# Side-chain swaps in a minibinder against a LysR substrate-binding domain

The target is a LysR substrate-binding domain-containing protein from Bacillota, possibly a single domain of it: MTGNLKIGFLKNLDPTLLVKIISKLNKKYPLLTIELNSYSNHELYQQLESATIDLALTMSNHDPRYQQILINKYPLVVLVNKKSELAKKDKLHQSELNNILFDVRKIDNQNKFPEFEGNLLKIACNQGCAILHAFVKDNCYNQYIKAIPLEPVIEEGIYLVYDKNNHNPAINSFIFLIRTIIHNYM

The starting design is a 70-residue minibinder: SERAHRELLEAIEDAVFDTYAEGLAIGIDAVEVFDRPERGDFLIEVTLKPGAAPPDAFLRLIADDLARRQ

Backbone model:
Amino acid sequence: MTGNLKIGFLKNLDPTLLVKIISKLNKKYPLLTIELNSYSNHELYQQLESATIDLALTMSNHDPRYQQILINKYPLVVLVNKKSELAKKDKLHQSELNNILFDVRKIDNQNKFPEFEGNLLKIACNQGCAILHAFVKDNCYNQYIKAIPLEPVIEEGIYLVYDKNNHNPAINSFIFLIRTIIHNYM
Amino acid sequence: SERAHRELLEAIEDAVFDTYAEGLAIGIDAVEVFDRPERGDFLIEVTLKPGAAPPDAFLRLIADDLARRQ
Repeated sequence: MTGNLKIGFLKNLDPTLLVKIISKLNKKYPLLTIELNSYSNHELYQQLESATIDLALTMSNHDPRYQQILINKYPLVVLVNKKSELAKKDKLHQSELNNILFDVRKIDNQNKFPEFEGNLLKIACNQGCAILHAFVKDNCYNQYIKAIPLEPVIEEGIYLVYDKNNHNPAINSFIFLIRTIIHNYM
Repeated sequence: SERAHRELLEAIEDAVFDTYAEGLAIGIDAVEVFDRPERGDFLIEVTLKPGAAPPDAFLRLIADDLARRQ
């Protein structure tokens, strides 16, 4: 197999599954070019619509144009400053939170998601908190930021999303491989 | 050991993927691998397209691929 597979993924997505899949694809198809870029959820759907990417790893929308295959559900957590009083709790209710910089569930916060690294810096400086998926990989701020489970437990799904009319054969290989391994990387 | 079990899981996943084109040609739709560390084994679930023959030949291809990796 030769050609190109263009993959977009949600910023701060846990890379474990994607690394495993791409490593196996590269091993079997060394001539396949794989492009990888991270975006916000909104940007990913724009990129799918314009065919700038073939596949997205992101939250579902309800648009019937796209095939949407559940990869996993992740409980939501609150990112707080490690030295804050909130960091001492085992669980946090949303009513205890002040200055929520972004919440992955909120569409009206889309402009805040392009500033994701800036928002993490603000949390590291104790200037707010954020709500996102539990298994999203942390960045260089891990020594300053703690993740606390959200109460009540809310799970949000991450899906493989692609246009039903996209016939790139590399998509089928990717789907087959995801279905082969999905149950064991979690 | 947990490391040996994990390495065998990776080998099984590789063998399934290396043979998937042959599987598709004989009517296999999907193959899912389940790690069962409490049992000390693995489960391979094969989904067939309508009218497909039993997957014995495909399972043999996987087993042969695994043997070459050992």

The site is largely helical. One stretch of the target presents K20, K24, L25, K28 and the loop residue Y29. Another runs from S173 through F176, L177, R179, T180, I181 and I182 into a loop bearing H183 and N184. The binder meets this surface mainly with its first helix and first strand.

All structures and all gains or losses in binding described here come from computation, and none has been checked by experiment. Each variant is made from, and compared with, the best design so far, called the reference. Swaps always refer to the binder.

(1) V33H changes a strand residue whose backbone hydrogen-bonds to target T180 and N184. Computed binding goes down sharply, and the variant finds no reliable placement on the target. Since the original contacts are made by the main chain, valine may matter indirectly, its branched side chain helping to hold the strand in shape.

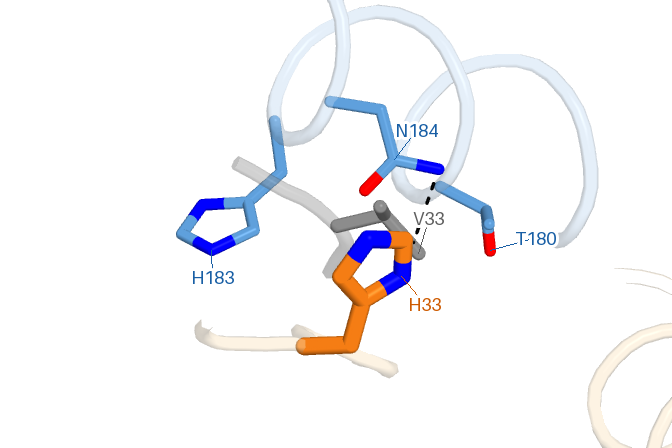
V33H is shown with target T180, H183 and N184, with the old side chain in gray, the new one in orange and target residues in blue. Here and below, any dashes link polar atoms that lie close in one sampled model; a bond that most other predictions lack is treated as absent in the text.

(2) L9E puts a carboxylate in the first helix, where leucine rests against target N184. The variant is a much poorer predicted binder, and its position on the target is uncertain. A charge may be ill suited to a spot that had a nonpolar contact, though no dependable structure shows this.

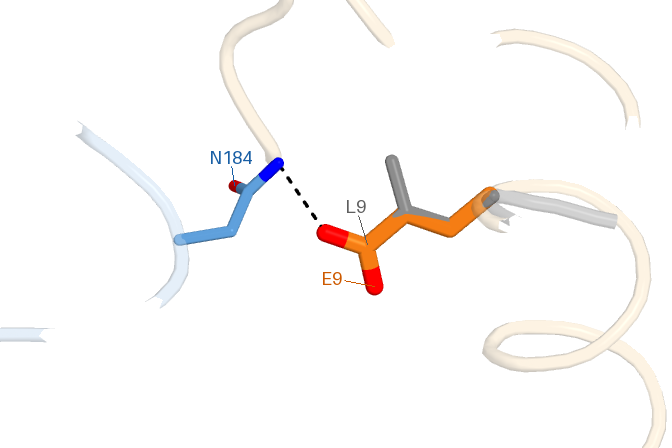
L9E is shown beside target N184.

(3) Y20H replaces a helix tyrosine that lies against target K28, S173 and F176 and hydrogen-bonds to Y29 and S173. This variant comes out ahead in the prediction and becomes the reference. Histidine keeps those hydrogen bonds and lies against target Y29, S173 and F176, while binder L24 now also reaches F176. The smaller ring probably lets the helix settle closer there, although the backbone hydrogen bond between binder F17 and target K28 is lost.

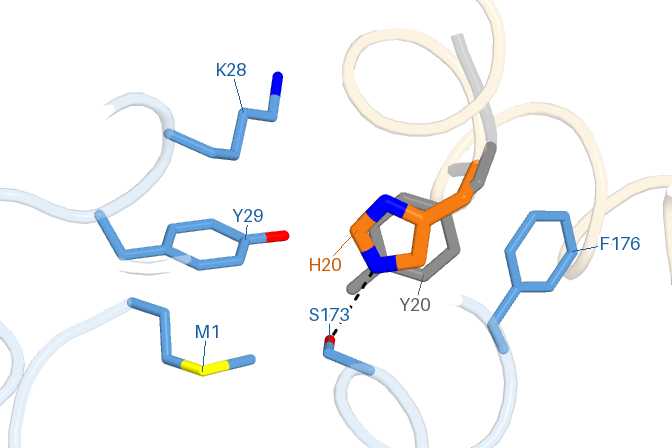
Y20H is shown with target K28, Y29, S173 and F176.

(4) E32W exchanges a strand glutamate that touches target R179 and H183, forming a salt bridge with the former and a hydrogen bond with the latter. Computed binding drops steeply. Tryptophan still touches both and reaches target I182, but makes neither polar interaction. The added surface apparently cannot make up for the lost pairing with arginine and histidine.

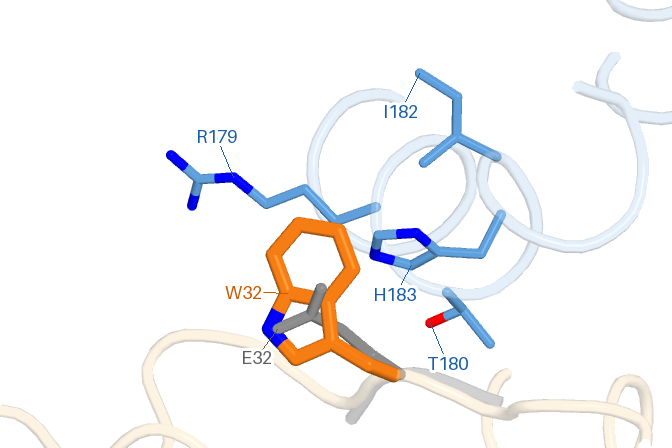
E32W is shown with target R179, T180, I182 and H183.

(5) V33Y places a large aromatic group on the strand position that binds target T180 and N184 through its backbone. The variant comes out far behind in the prediction, with no trustworthy binding arrangement. As with histidine, a ring may not fit where the compact valine sits.

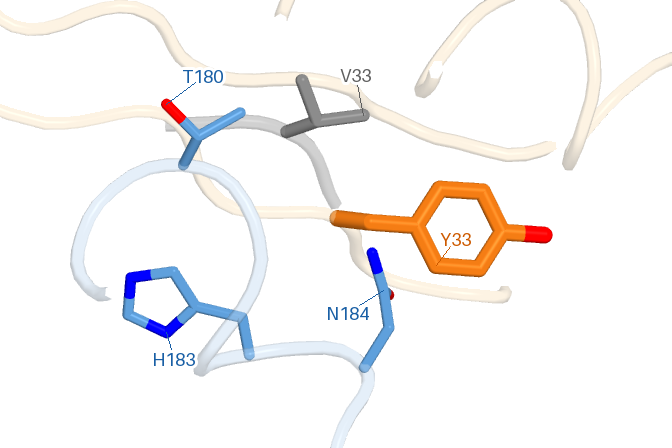
V33Y, laid onto the pose of the reference, is shown with target T180, H183 and N184.

(6) V33S gives the same position, with its backbone bonds to target T180 and N184, a small polar side chain. The result is a poorer predicted binder, though less severely so than with the rings. The binder shifts, keeping the bond to N184 but losing that to T180, and binder H20 no longer hydrogen-bonds to target Y29. Bulk alone therefore cannot explain this position, and valine's nonpolar, strand-favoring shape seems to matter.

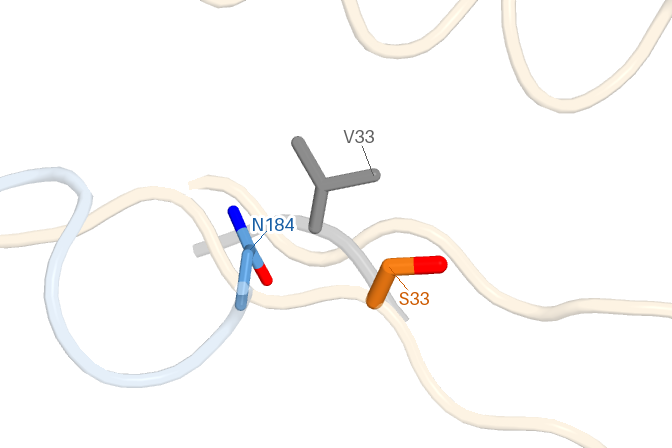
V33S is shown near target N184, with the old binder laid onto the new pose.

(7) V31N alters a strand valine that contacts target F176 and makes a backbone hydrogen bond to T180. Computed binding goes down a long way, and no convincing complex emerges. A polar amide is plausibly a poor neighbor for the phenyl ring, since covering it would cost hydrogen bonds to water.

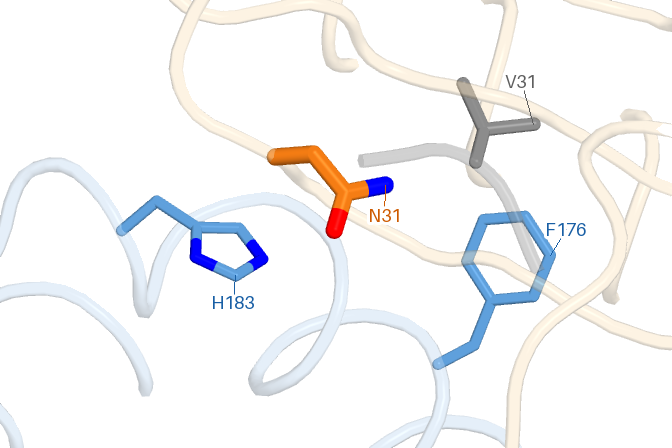
V31N, laid onto the pose of the reference, is shown with target F176 and H183.

(8) V16L and F34Q are made together. The helix valine touches target F176 and T180, and the strand phenylalanine lies against H183. The pair comes out well behind in the prediction. Leucine retains only T180, glutamine leaves H183 and merely grazes N184, and binder H20 loses its hydrogen bond to target Y29. Either swap could be responsible, as each gives up contact with a target ring.

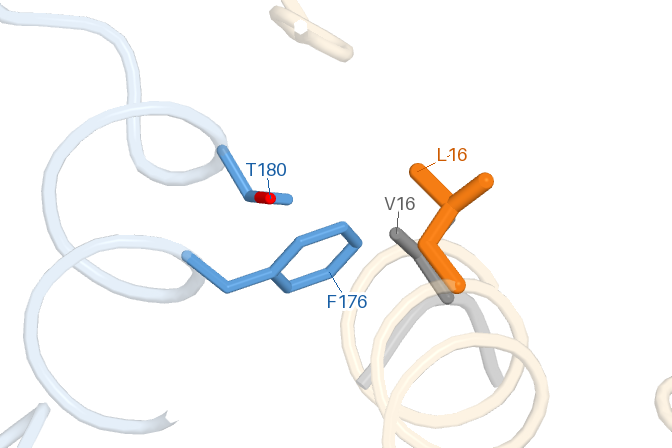
V16L is shown with target F176 and T180.

(9) E13A and D29H each remove an acid. In the helix, E13 forms a salt bridge with target K20, touches I181 and hydrogen-bonds to N184, while on the strand D29 pairs with target R179. This is a far poorer predicted binder, without a well-defined position on the target. Weaker attraction to the basic site is a likely cause, but the loss cannot be divided between the swaps.

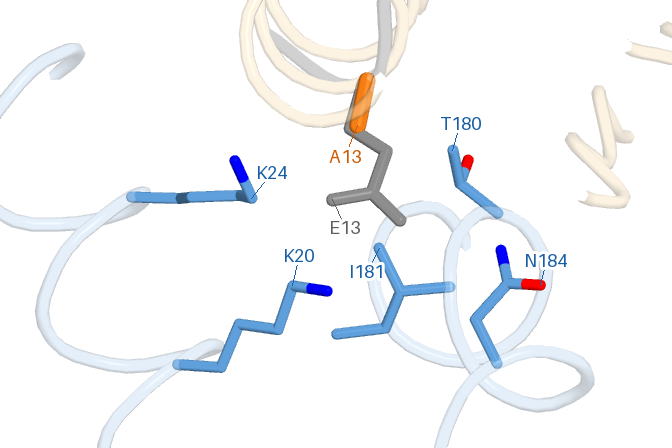
E13A, laid onto the pose of the reference, is shown with target K20, K24, T180, I181 and N184.

(10) V31A and D35N change the strand valine that contacts target F176 and T180, and an aspartate with a backbone hydrogen bond to target N184. Computed binding goes up, and both swaps join Y20H in the reference. Alanine keeps the valine's contacts, whereas asparagine only brushes N184. Binder I28 now meets target F176, and binder V16 leaves it. Unlike asparagine at position 31, a small nonpolar group may let the binder close around that ring, but neither swap is tested alone, so neither can claim the gain.

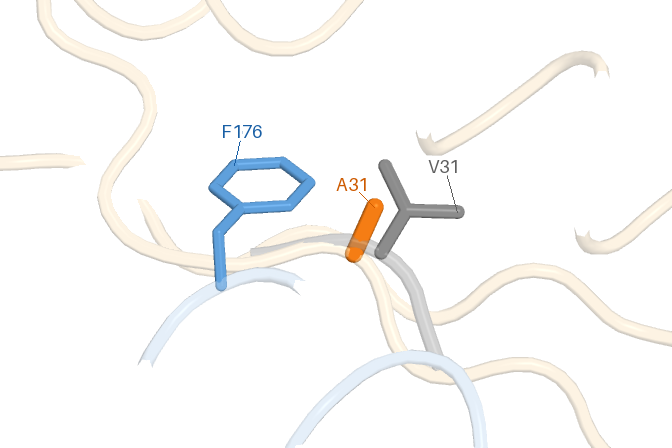
V31A is shown beside target F176.

(11) D18Q neutralizes a helix residue that has a backbone hydrogen bond with target K28. Computed binding is essentially unchanged, and the swap is not kept. The hydrogen bond persists, and binder H20 picks up contact with K28. The charge at position 18 appears dispensable despite the nearby lysine.

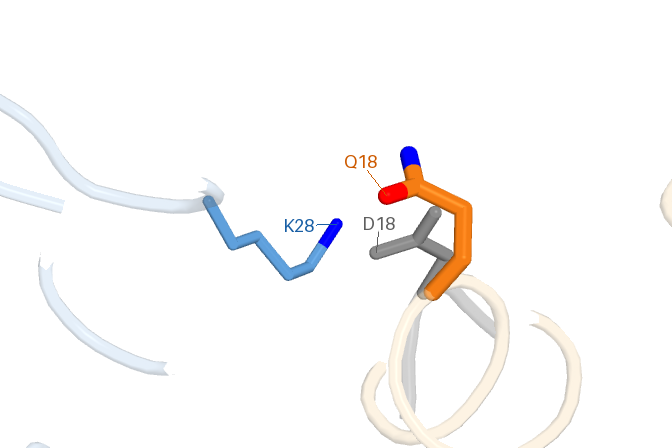
D18Q is shown beside target K28.

(12) F17E replaces the helix phenylalanine that nestles among target L25, K28, S173 and L177. The variant falls far behind in the prediction. Glutamate forms a salt bridge with target K24 and still touches L177, but leaves L25 and S173, and binder E10 loses its salt bridges to target K20 and K24. A new charge pair seems a poor trade for a ring covering the leucines.

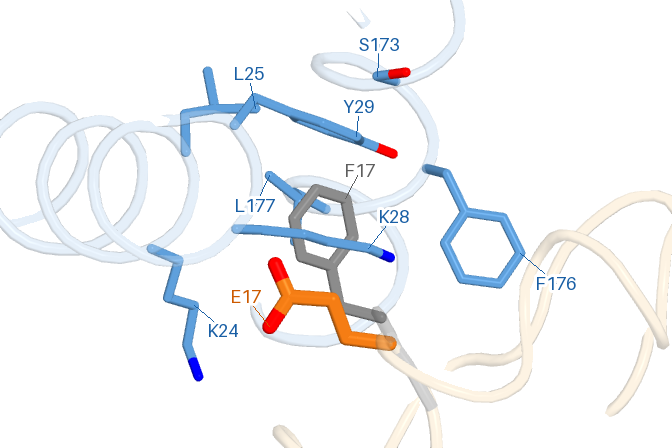
F17E is shown with target K24, L25, K28, S173 and L177.

(13) F34E substitutes an acid for the strand phenylalanine that lies against target H183. It yields a poorer predicted binder. Glutamate abandons H183 and hardly reaches N184, much as glutamine did. Because this swap is made alone, it suggests that the aromatic contact with histidine contributes in its own right.

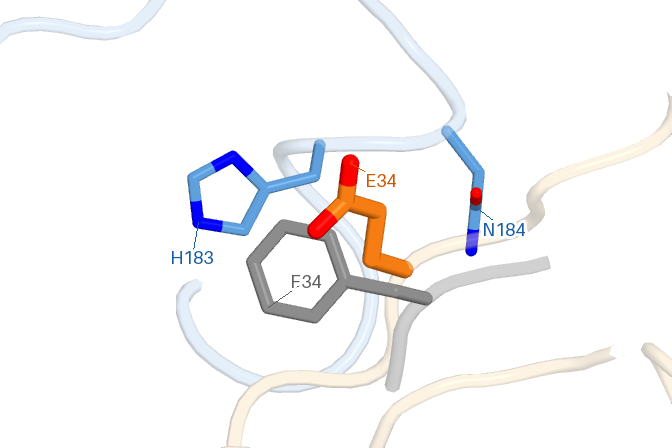
F34E is shown with target H183 and N184.

(14) F17Y and A30N add a hydroxyl to the ring among target L25, K28, S173 and L177, and an amide to the strand alanine touching target R179. Computed binding goes down. Tyrosine keeps L25, K28 and L177 and hydrogen-bonds to S173, and asparagine still touches R179, but binder E10 loses its salt bridge to target K20. The hydroxyl may nudge the helix out of place, though the asparagine could equally be the cause.

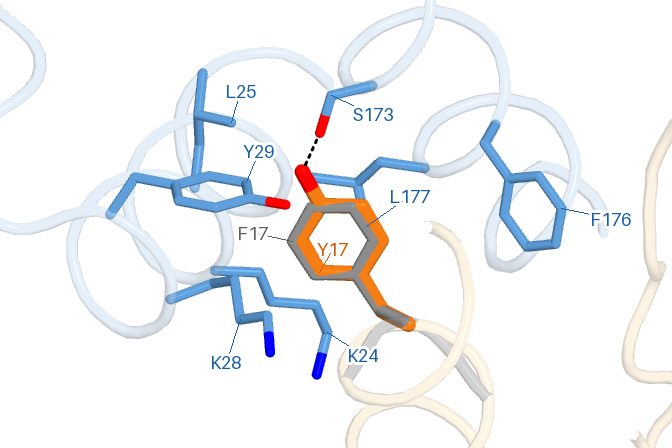
F17Y is shown with target L25, K28, S173 and L177.

(15) L24V and F34G shorten a helix leucine that contacts target F176 and remove the ring that meets target H183. The variant is a much poorer predicted binder. Valine makes no lasting contact with the target, and glycine scarcely touches N184. Binder H20 also parts from target Y29, and binder E32 no longer rests against target R179. Losing the ring probably contributes, given F34E, but the share of L24V is unknown.

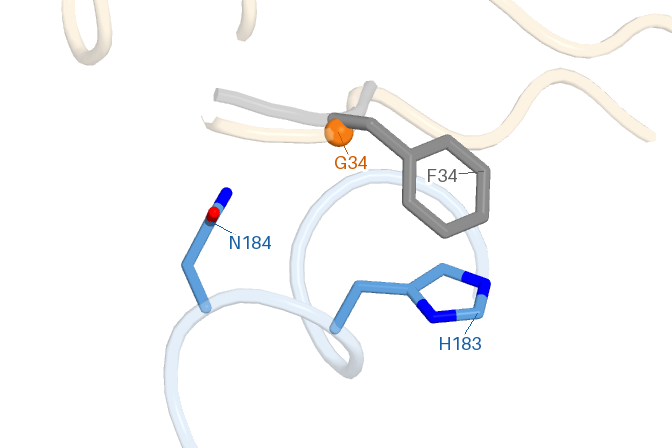
F34G is shown with target H183 and N184.

(16) L9F enlarges the helix leucine beside target N184 while keeping it nonpolar. It comes out behind in the prediction. The ring still touches N184, but binder E10 loses its salt bridges to target K20 and K24, and binder F17 loses contact with target S173. The extra bulk may displace the helix. Together with L9E, this suggests that both size and nonpolar character matter here.

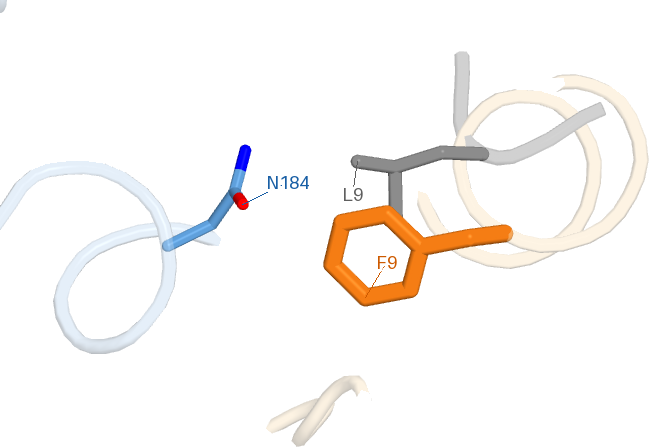
L9F is shown beside target N184.

(17) E13R and D29M are combined. E13 pairs with target K20, touches T180 and I181 and hydrogen-bonds to N184, whereas D29 now only skims target F176. Computed binding goes down heavily. Arginine retains T180 and I181, but loses the hydrogen bond and brings positive charge close to K20, while methionine remains marginal. Repulsion is the likelier explanation, although both variants at position 13 also change D29, so its effect is never isolated.

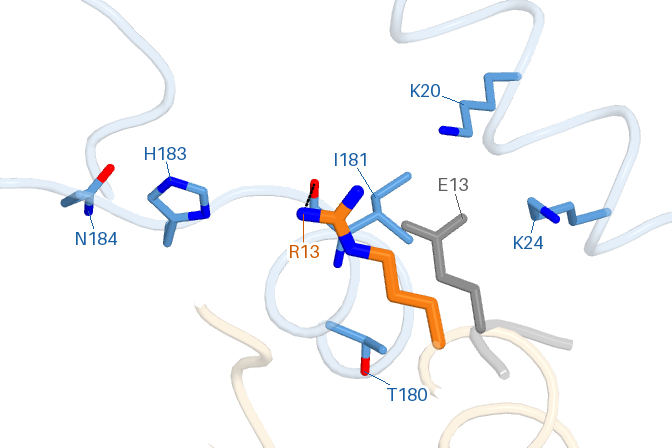
E13R is shown with target K20, K24, T180, I181 and N184.

(18) A30G removes the strand methyl group that touches target R179. The variant is about level with the reference in the prediction and is not carried forward. Glycine makes only glancing contact with target F176 and R179, but binder A31 gains a backbone-to-backbone hydrogen bond with target T180, and binder T47 bonds to R179. These gains may offset the lost contact.

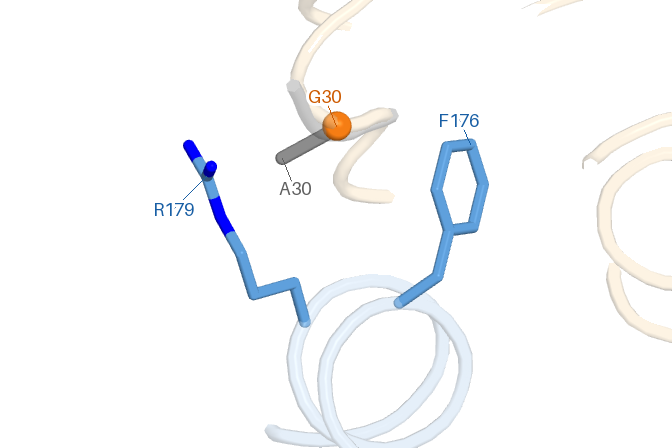
A30G is shown with target F176 and R179.

The best design overall is variant 10, which carries Y20H, V31A and D35N. It is a far better predicted binder than the starting design, and its interface is modelled with confidence.

Its sequence is: SERAHRELLEAIEDAVFDTHAEGLAIGIDAAEVFNRPERGDFLIEVTLKPGAAPPDAFLRLIADDLARRQ

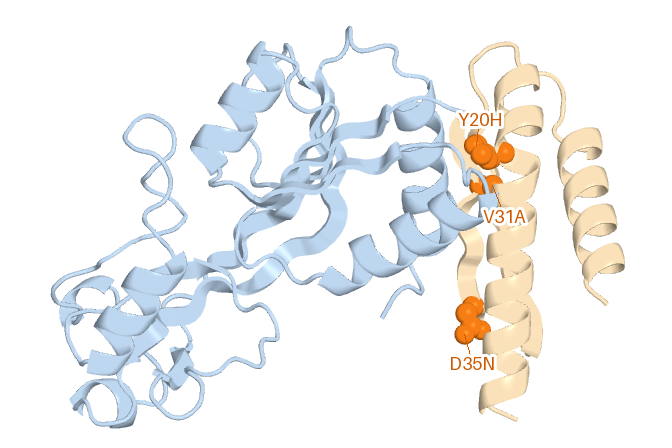
The final complex is shown with the target in pale blue, the binder in pale orange and the side chains that differ from the start as orange spheres.

For this target, the predictions favor a helix that combines acidic and nonpolar contacts. Binder E10, E13 and D14 face target K20 and K24, and variants that lose salt bridges there generally fare worse. Phenylalanine suits position 17, against target L25 and L177, and histidine suits position 20 better than tyrosine, hydrogen-bonding to target Y29 and S173. Leucine is preferred at position 9. Target F176 is surrounded by binder H20, L24, I28 and A31, the last adopted only together with D35N.

On the strand, the predictions favor valine at position 33 for backbone bonding to target T180 and N184, glutamate at 32 for target R179 and H183, and phenylalanine at 34 against H183. Glutamine at 18 and glycine at 30 are each tolerated. The predictions disfavor acids at positions 9, 17 and 34, a ring at 9, asparagine at 31, tryptophan at 32, rings or serine at 33 and, less certainly, loss or reversal of the charge at 13.